How can a small helical protein grip a surface that mixes charged side chains with patches of hydrophobic ones? It has to cover the greasy parts while leaving nearby polar groups with partners or access to water. Here the surface belongs to a VapC toxin family PIN domain ribonuclease from Methylosinus, and the binder is a 64-residue minibinder.

Target: MSFYLDANLLVALFAADVHSAAADAWIDSNPRELCVGDFARIEFAAVMSRRFRVEPASEKLLREALDDFDEWTRRMTIPIDTLPRDMTLADRLVRDFDLKLSALDALHLALCKNRNDTLVTFDMRLAEAARRRGVQTIAPS

Starting binder: MSESDEEALERTERKVEAYEEALEKARASGSDPEKQVTIEARIKTQRKYKKQLEARLLSEEERQ

All structures and binding changes here are computed predictions, and none is confirmed by measurement. Each round makes replacements in the running best, which at first is the starting binder.

Q: Compared with the running best, is the S4E, R42N, K48E version predicted to bind better?

A: No, predicted binding declines sharply, and no reliable complex emerges. On the binder's second helix, R42 forms salt bridges with target E64 and D68, and K48 with target D28. Removing both positive charges and adding an acid near D28 plausibly hurts, though the effects cannot be separated. S4 only grazes the target.

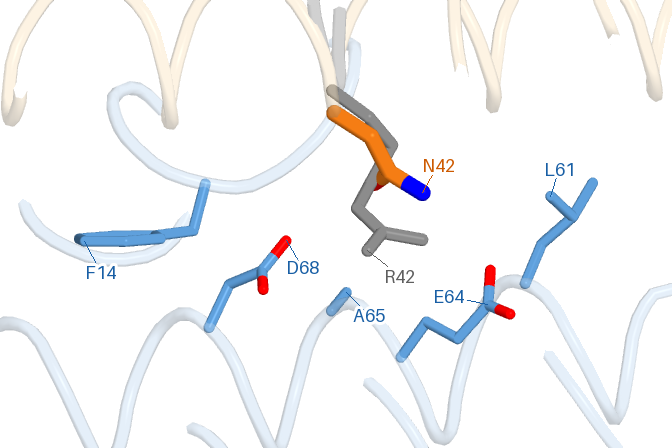
R42N near target L61, E64, A65 and D68, with the old side chain gray, the new one orange and target residues blue. Here and below, any dashes link polar atoms that lie close in one sampled model; a bond that most other predictions lack is treated as absent in the text.

Q: What is the predicted consequence of S4D, D5W, R56G?

A: Reduced binding, with no trustworthy pose. Binder D5, in the first helix, pairs with target R75, while R56 hydrogen-bonds to that residue's backbone and lies against target M76. Tryptophan cannot supply the charge, and glycine has no side chain and tends to destabilize helices.

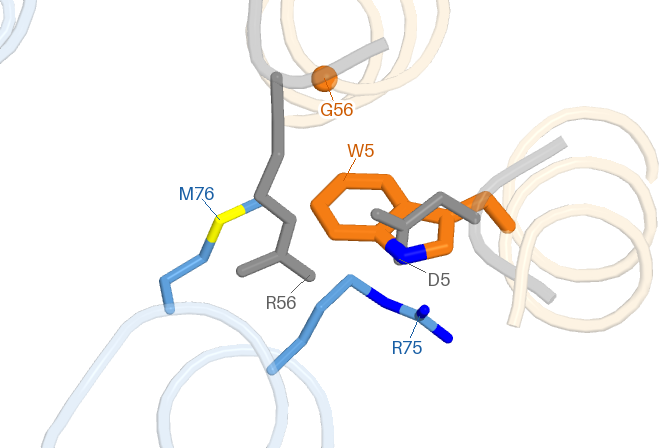
D5W and R56G beside target R75 and M76.

Q: Is K35Y, K48T, S59E worth synthesizing for tighter predicted binding?

A: Yes, likely worth it, and it becomes the running best. Binder T48 trades lysine's contacts with target D24 and D28 for packing against I27, while binder K51 takes over the D28 salt bridge. New E59 pairs with target R32, and Y35 keeps the contact with target L61. Any of these may contribute.

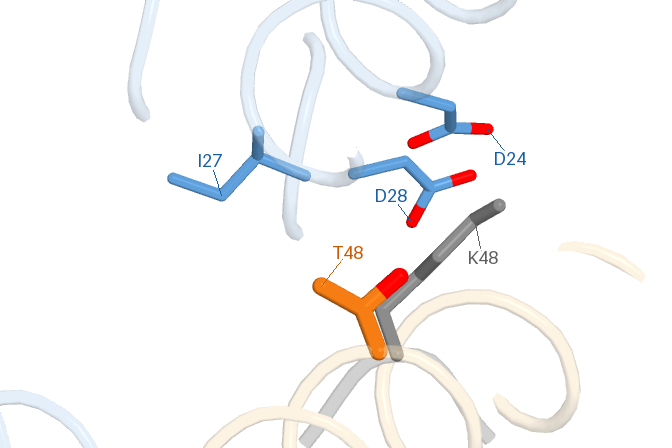
K48T among target D24, I27 and D28.

Q: Does T38L, R42F, Q52E improve predicted binding?

A: No, it makes binding much worse, and the binder cannot be placed with confidence. Phenylalanine cannot reproduce the salt bridge from binder R42 to target D68. The replacements also disturb T38, against target L61, and Q52, which hydrogen-bonds to target W72, so the cause stays open.

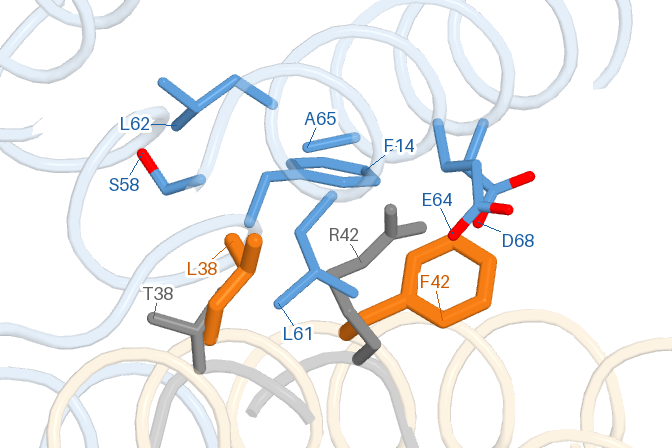
R42F and T38L near target S58, L61, E64, A65 and D68.

Q: What does Y19R do to the modelled interaction?

A: Nothing notable; the interaction holds, and the running best stays. This first-helix position exchanges a hydrogen bond to target D68 for a salt bridge with it. Elsewhere binder Y49 loses its hydrogen bond to target R75, so gains and losses may cancel.

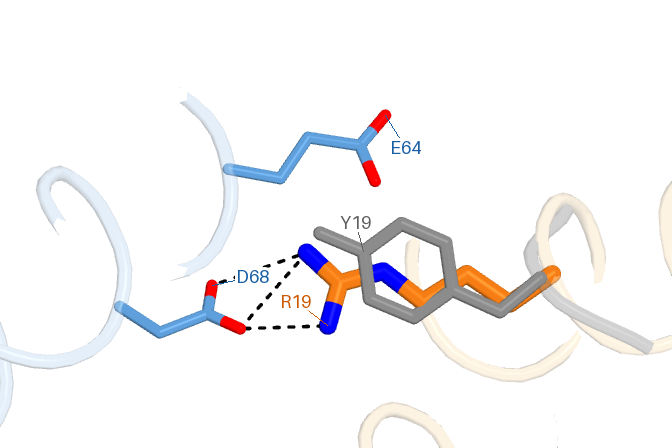
Y19R beside target E64 and D68.

Q: Should A8Q, R56E be carried forward on the predictions?

A: No; the pair seems to undermine binding. Binder Q8 adds a hydrogen bond to target R75, and E56 finds a salt bridge with target R32. However, the bonds from binder R56 and S4 to the R75 backbone disappear, as does the Y49 bond to R75. These may outweigh the gains.

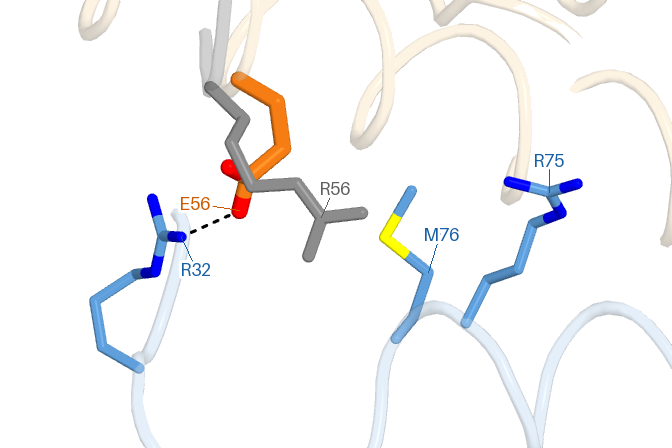
R56E with target R32, R75 and M76.

Q: Is K15R, L53Q expected to bind better than the running best?

A: No, expected binding declines. Binder K15 bridges both target D68 and E71, whereas arginine reaches only E71. Polar Q53 largely gives up leucine's hydrophobic contact with target M76. Either loss could explain the decline.

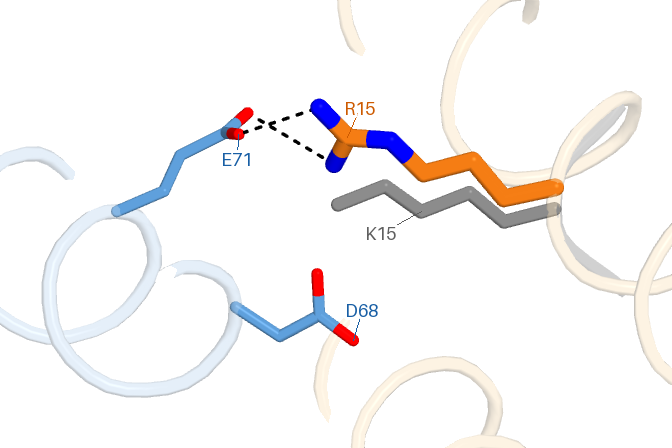
K15R beside target D68 and E71.

Q: How does A41K, Q52D, R56Q affect computed binding?

A: It greatly reduces binding, leaving no dependable pose. Binder A41 sits against target A15, where a long lysine may not fit. The other two replacements alter the side chains that hydrogen-bond to target W72 and the R75 backbone and flank M76.

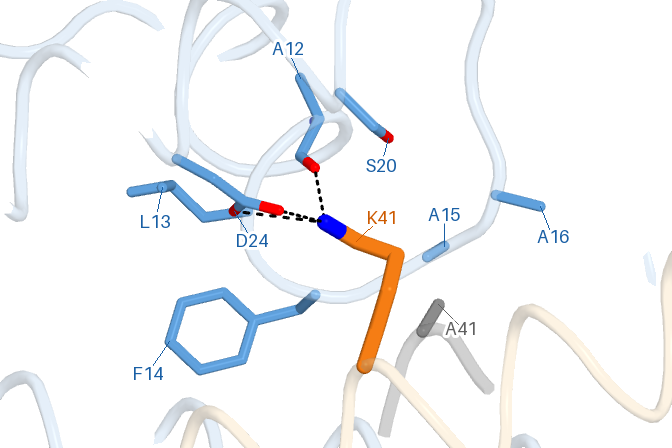
A41K near target A15, A16, S20 and D24.

Q: Do the predictions make E3F, K15D, L53F worth synthesizing?

A: No, it probably binds far worse, and its position is uncertain. Aspartate at binder position 15 would face the target acids D68 and E71, a likely repulsion. Phenylalanine also removes the salt bridge from binder E3 to target R75 and adds bulk at position 53, beside target M76.

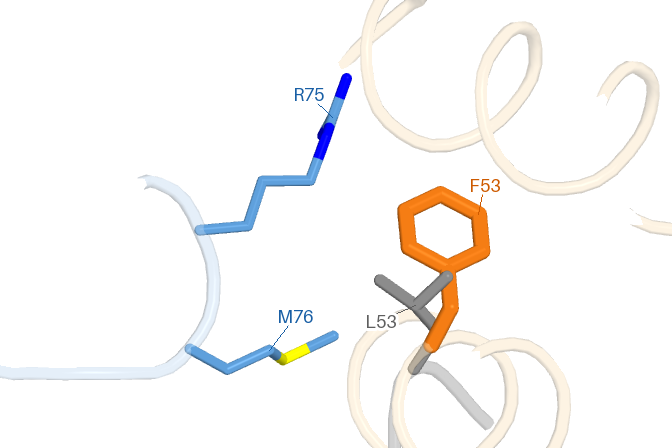
L53F beside target R75 and M76.

Q: Does Y35E improve modelled binding?

A: Yes, and it becomes the running best. Glutamate rests on target L61 just as tyrosine does, so the local contact does not explain the gain. Further along the helix, binder K44 gains a hydrogen bond to the target L13 backbone and T45 meets target D68, suggesting a small shift in seating.

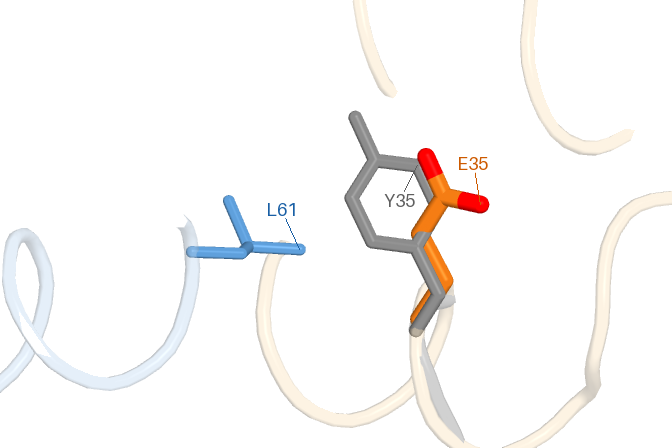
Y35E beside target L61.

Q: What is R42E, E59Q predicted to do to the interaction?

A: Nothing notable; it holds, and the running best stays. Binder E42 loses salt bridges to target E64 and D68 and puts a like charge near D68, while Q59 loses the pairing with target R32. The contacts do not explain this tolerance, but it cautions against blaming the earlier declines on R42 alone.

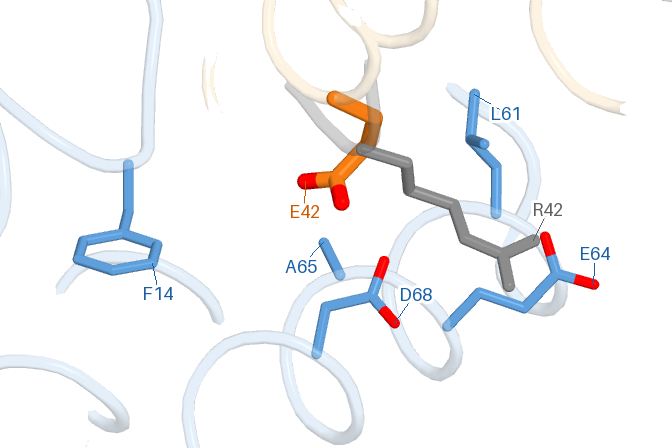
R42E near target L61, E64, A65 and D68.

Q: Do the predictions support keeping D5W, K51H, Q52K?

A: No; the set seems to undermine binding severely, and no convincing complex forms. It gives up the side chains that pair with target R75 and D28. It also puts a charge beside hydrophobic target M76, where binder Q52 hydrogen-bonds to W72.

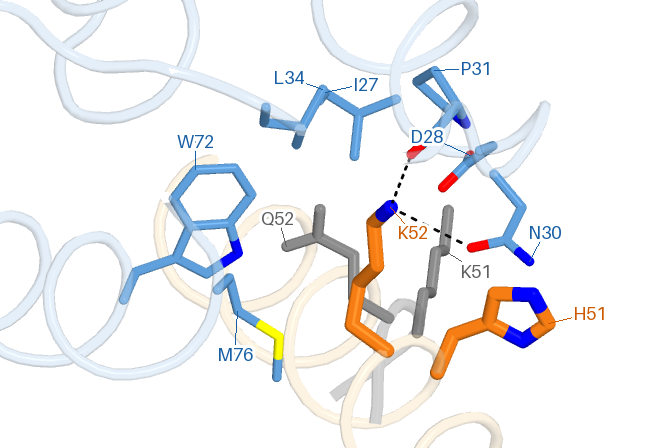
Q52K and K51H near target I27, D28, W72 and M76.

Q: Against the running best, does T45V have better predicted binding?

A: No, predicted binding declines. Binder T45 touches both target F14 and D68, while valine keeps only F14. The two side chains are similar in size, so threonine's hydroxyl probably suits this partly polar spot better than a methyl does.

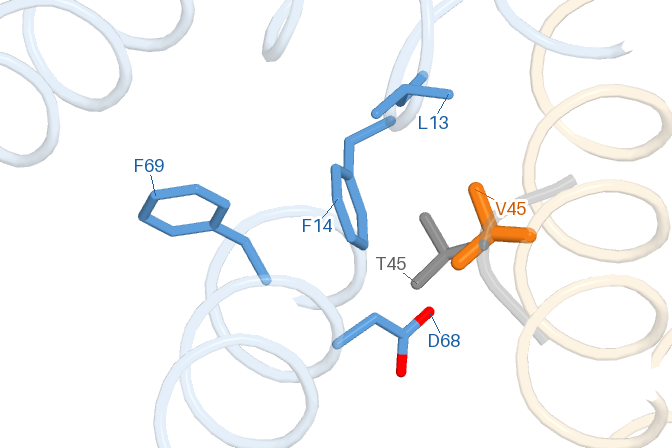
T45V among target L13, F14 and D68.

Q: What is the computed consequence of K44R, Q46N?

A: Enhanced binding, giving a new running best. Binder R44 keeps lysine's salt bridge to target D24 and its hydrogen bonds to the A12 and L13 backbone, then adds bonds to the A15 backbone and S20. Arginine's several donor groups appear well suited to this cluster of acceptors. N46 also hydrogen-bonds to target D68, which Q46 only brushes, so the credit may be shared.

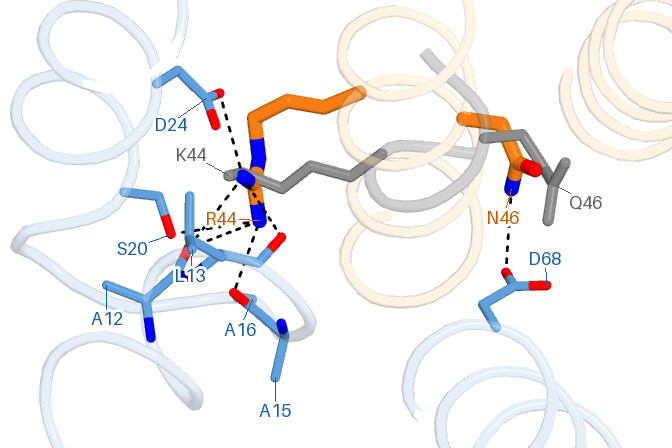
K44R and Q46N with target A12, L13, A15, S20, D24 and D68.

Q: Is R44V, Y49W worth making for tighter predicted binding?

A: No, it probably binds far worse, with no credible pose. Valine cannot make any of the side-chain hydrogen bonds of binder R44. Binder Y49 lies among target E71, W72, R75 and M76, hydrogen-bonding to E71 and R75, and tryptophan is bulkier and lacks its hydroxyl.

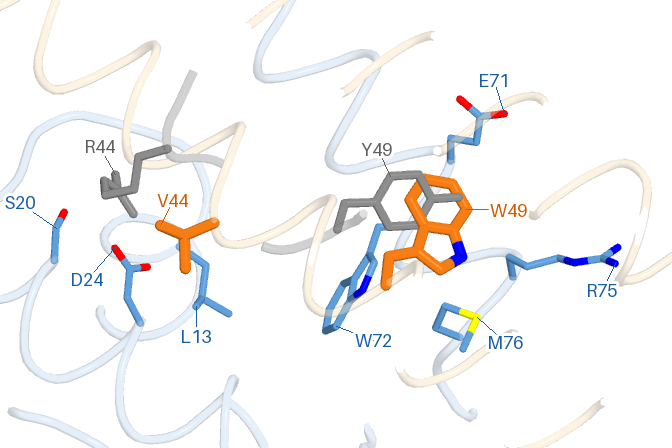
Y49W and R44V near target S20, D24, E71, W72, R75 and M76.

Q: Does E34G, E35Y, T38D improve predicted binding?

A: Yes, and all three carry forward. Binder G34 removes a negative charge near target E55, and D38 hydrogen-bonds to target S58. E35 has by now drifted almost out of contact, whereas Y35 lies across target A57, S58 and L61. Since tyrosine loses to glutamate in an earlier round, its value may depend on its neighbors, or those neighbors may supply the gain.

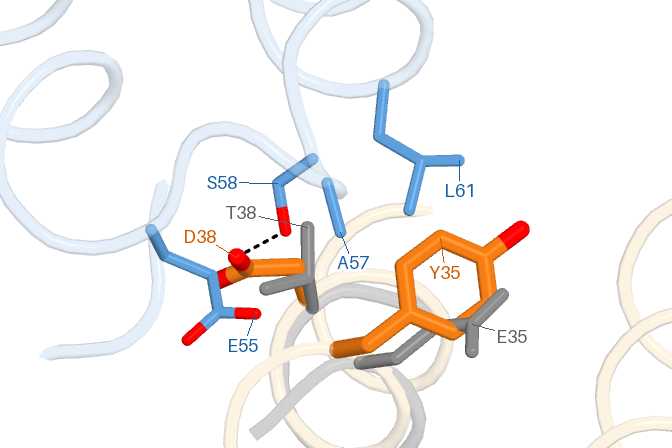
E35Y and T38D near target E55, A57, S58 and L61.

Q: What does A8K, K15H, R44Q do to the modelled interaction?

A: It loosens the interaction greatly, and the pose becomes unreliable. Neutral Q44 cannot form a salt bridge with target D24, and mostly uncharged H15 is a poor substitute opposite target D68. Binder K8 also brings a positive charge near target R75.

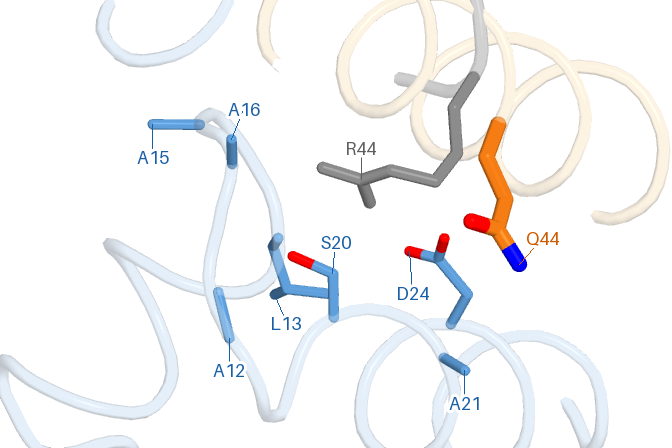
R44Q near target A12, L13, A15, S20 and D24.

The best design overall comes from the E34G, E35Y, T38D round and retains K44R, Q46N, K48T and S59E. It has a confidently modelled interface and is predicted to bind far better than the start.

Final binder: MSESDEEALERTERKVEAYEEALEKARASGSDPGYQVDIEARIRTNRTYKKQLEARLLEEEERQ

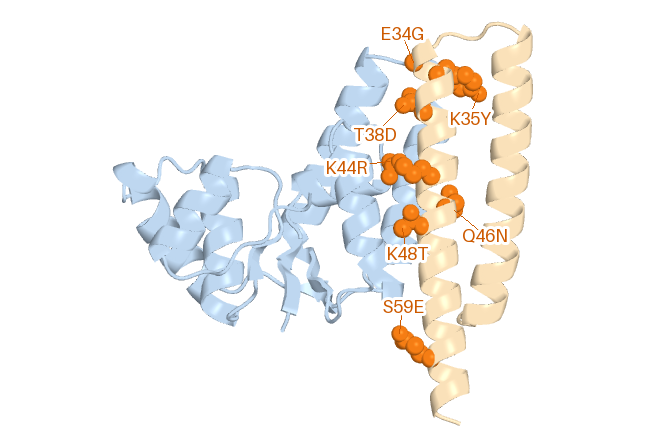
The whole final complex, with the target pale blue, the binder pale orange and side chains that differ from the start as orange spheres.

The predictions favor an interface carried mainly by the binder's second helix. At its center they favor arginine at 44 for target S20, D24 and the nearby backbone, threonine at 45 against target F14, and asparagine at 46 for target D68. Around target W72, R75 and M76, the best design keeps Y49, Q52, L53 and R56. Around target S58 and L61, it combines Y35 and D38 with no acid at 34. Binder K15, K51 and D5 supply opposite charges for target D68, D28 and R75, while positions 19, 42 and 59 appear more tolerant.

The predictions discourage valine at 45, acids at 15 or 48, a charge at 52, and giving up R44 or R56. Most of these warnings come from combined replacements, so only the one at position 45 is tested on its own.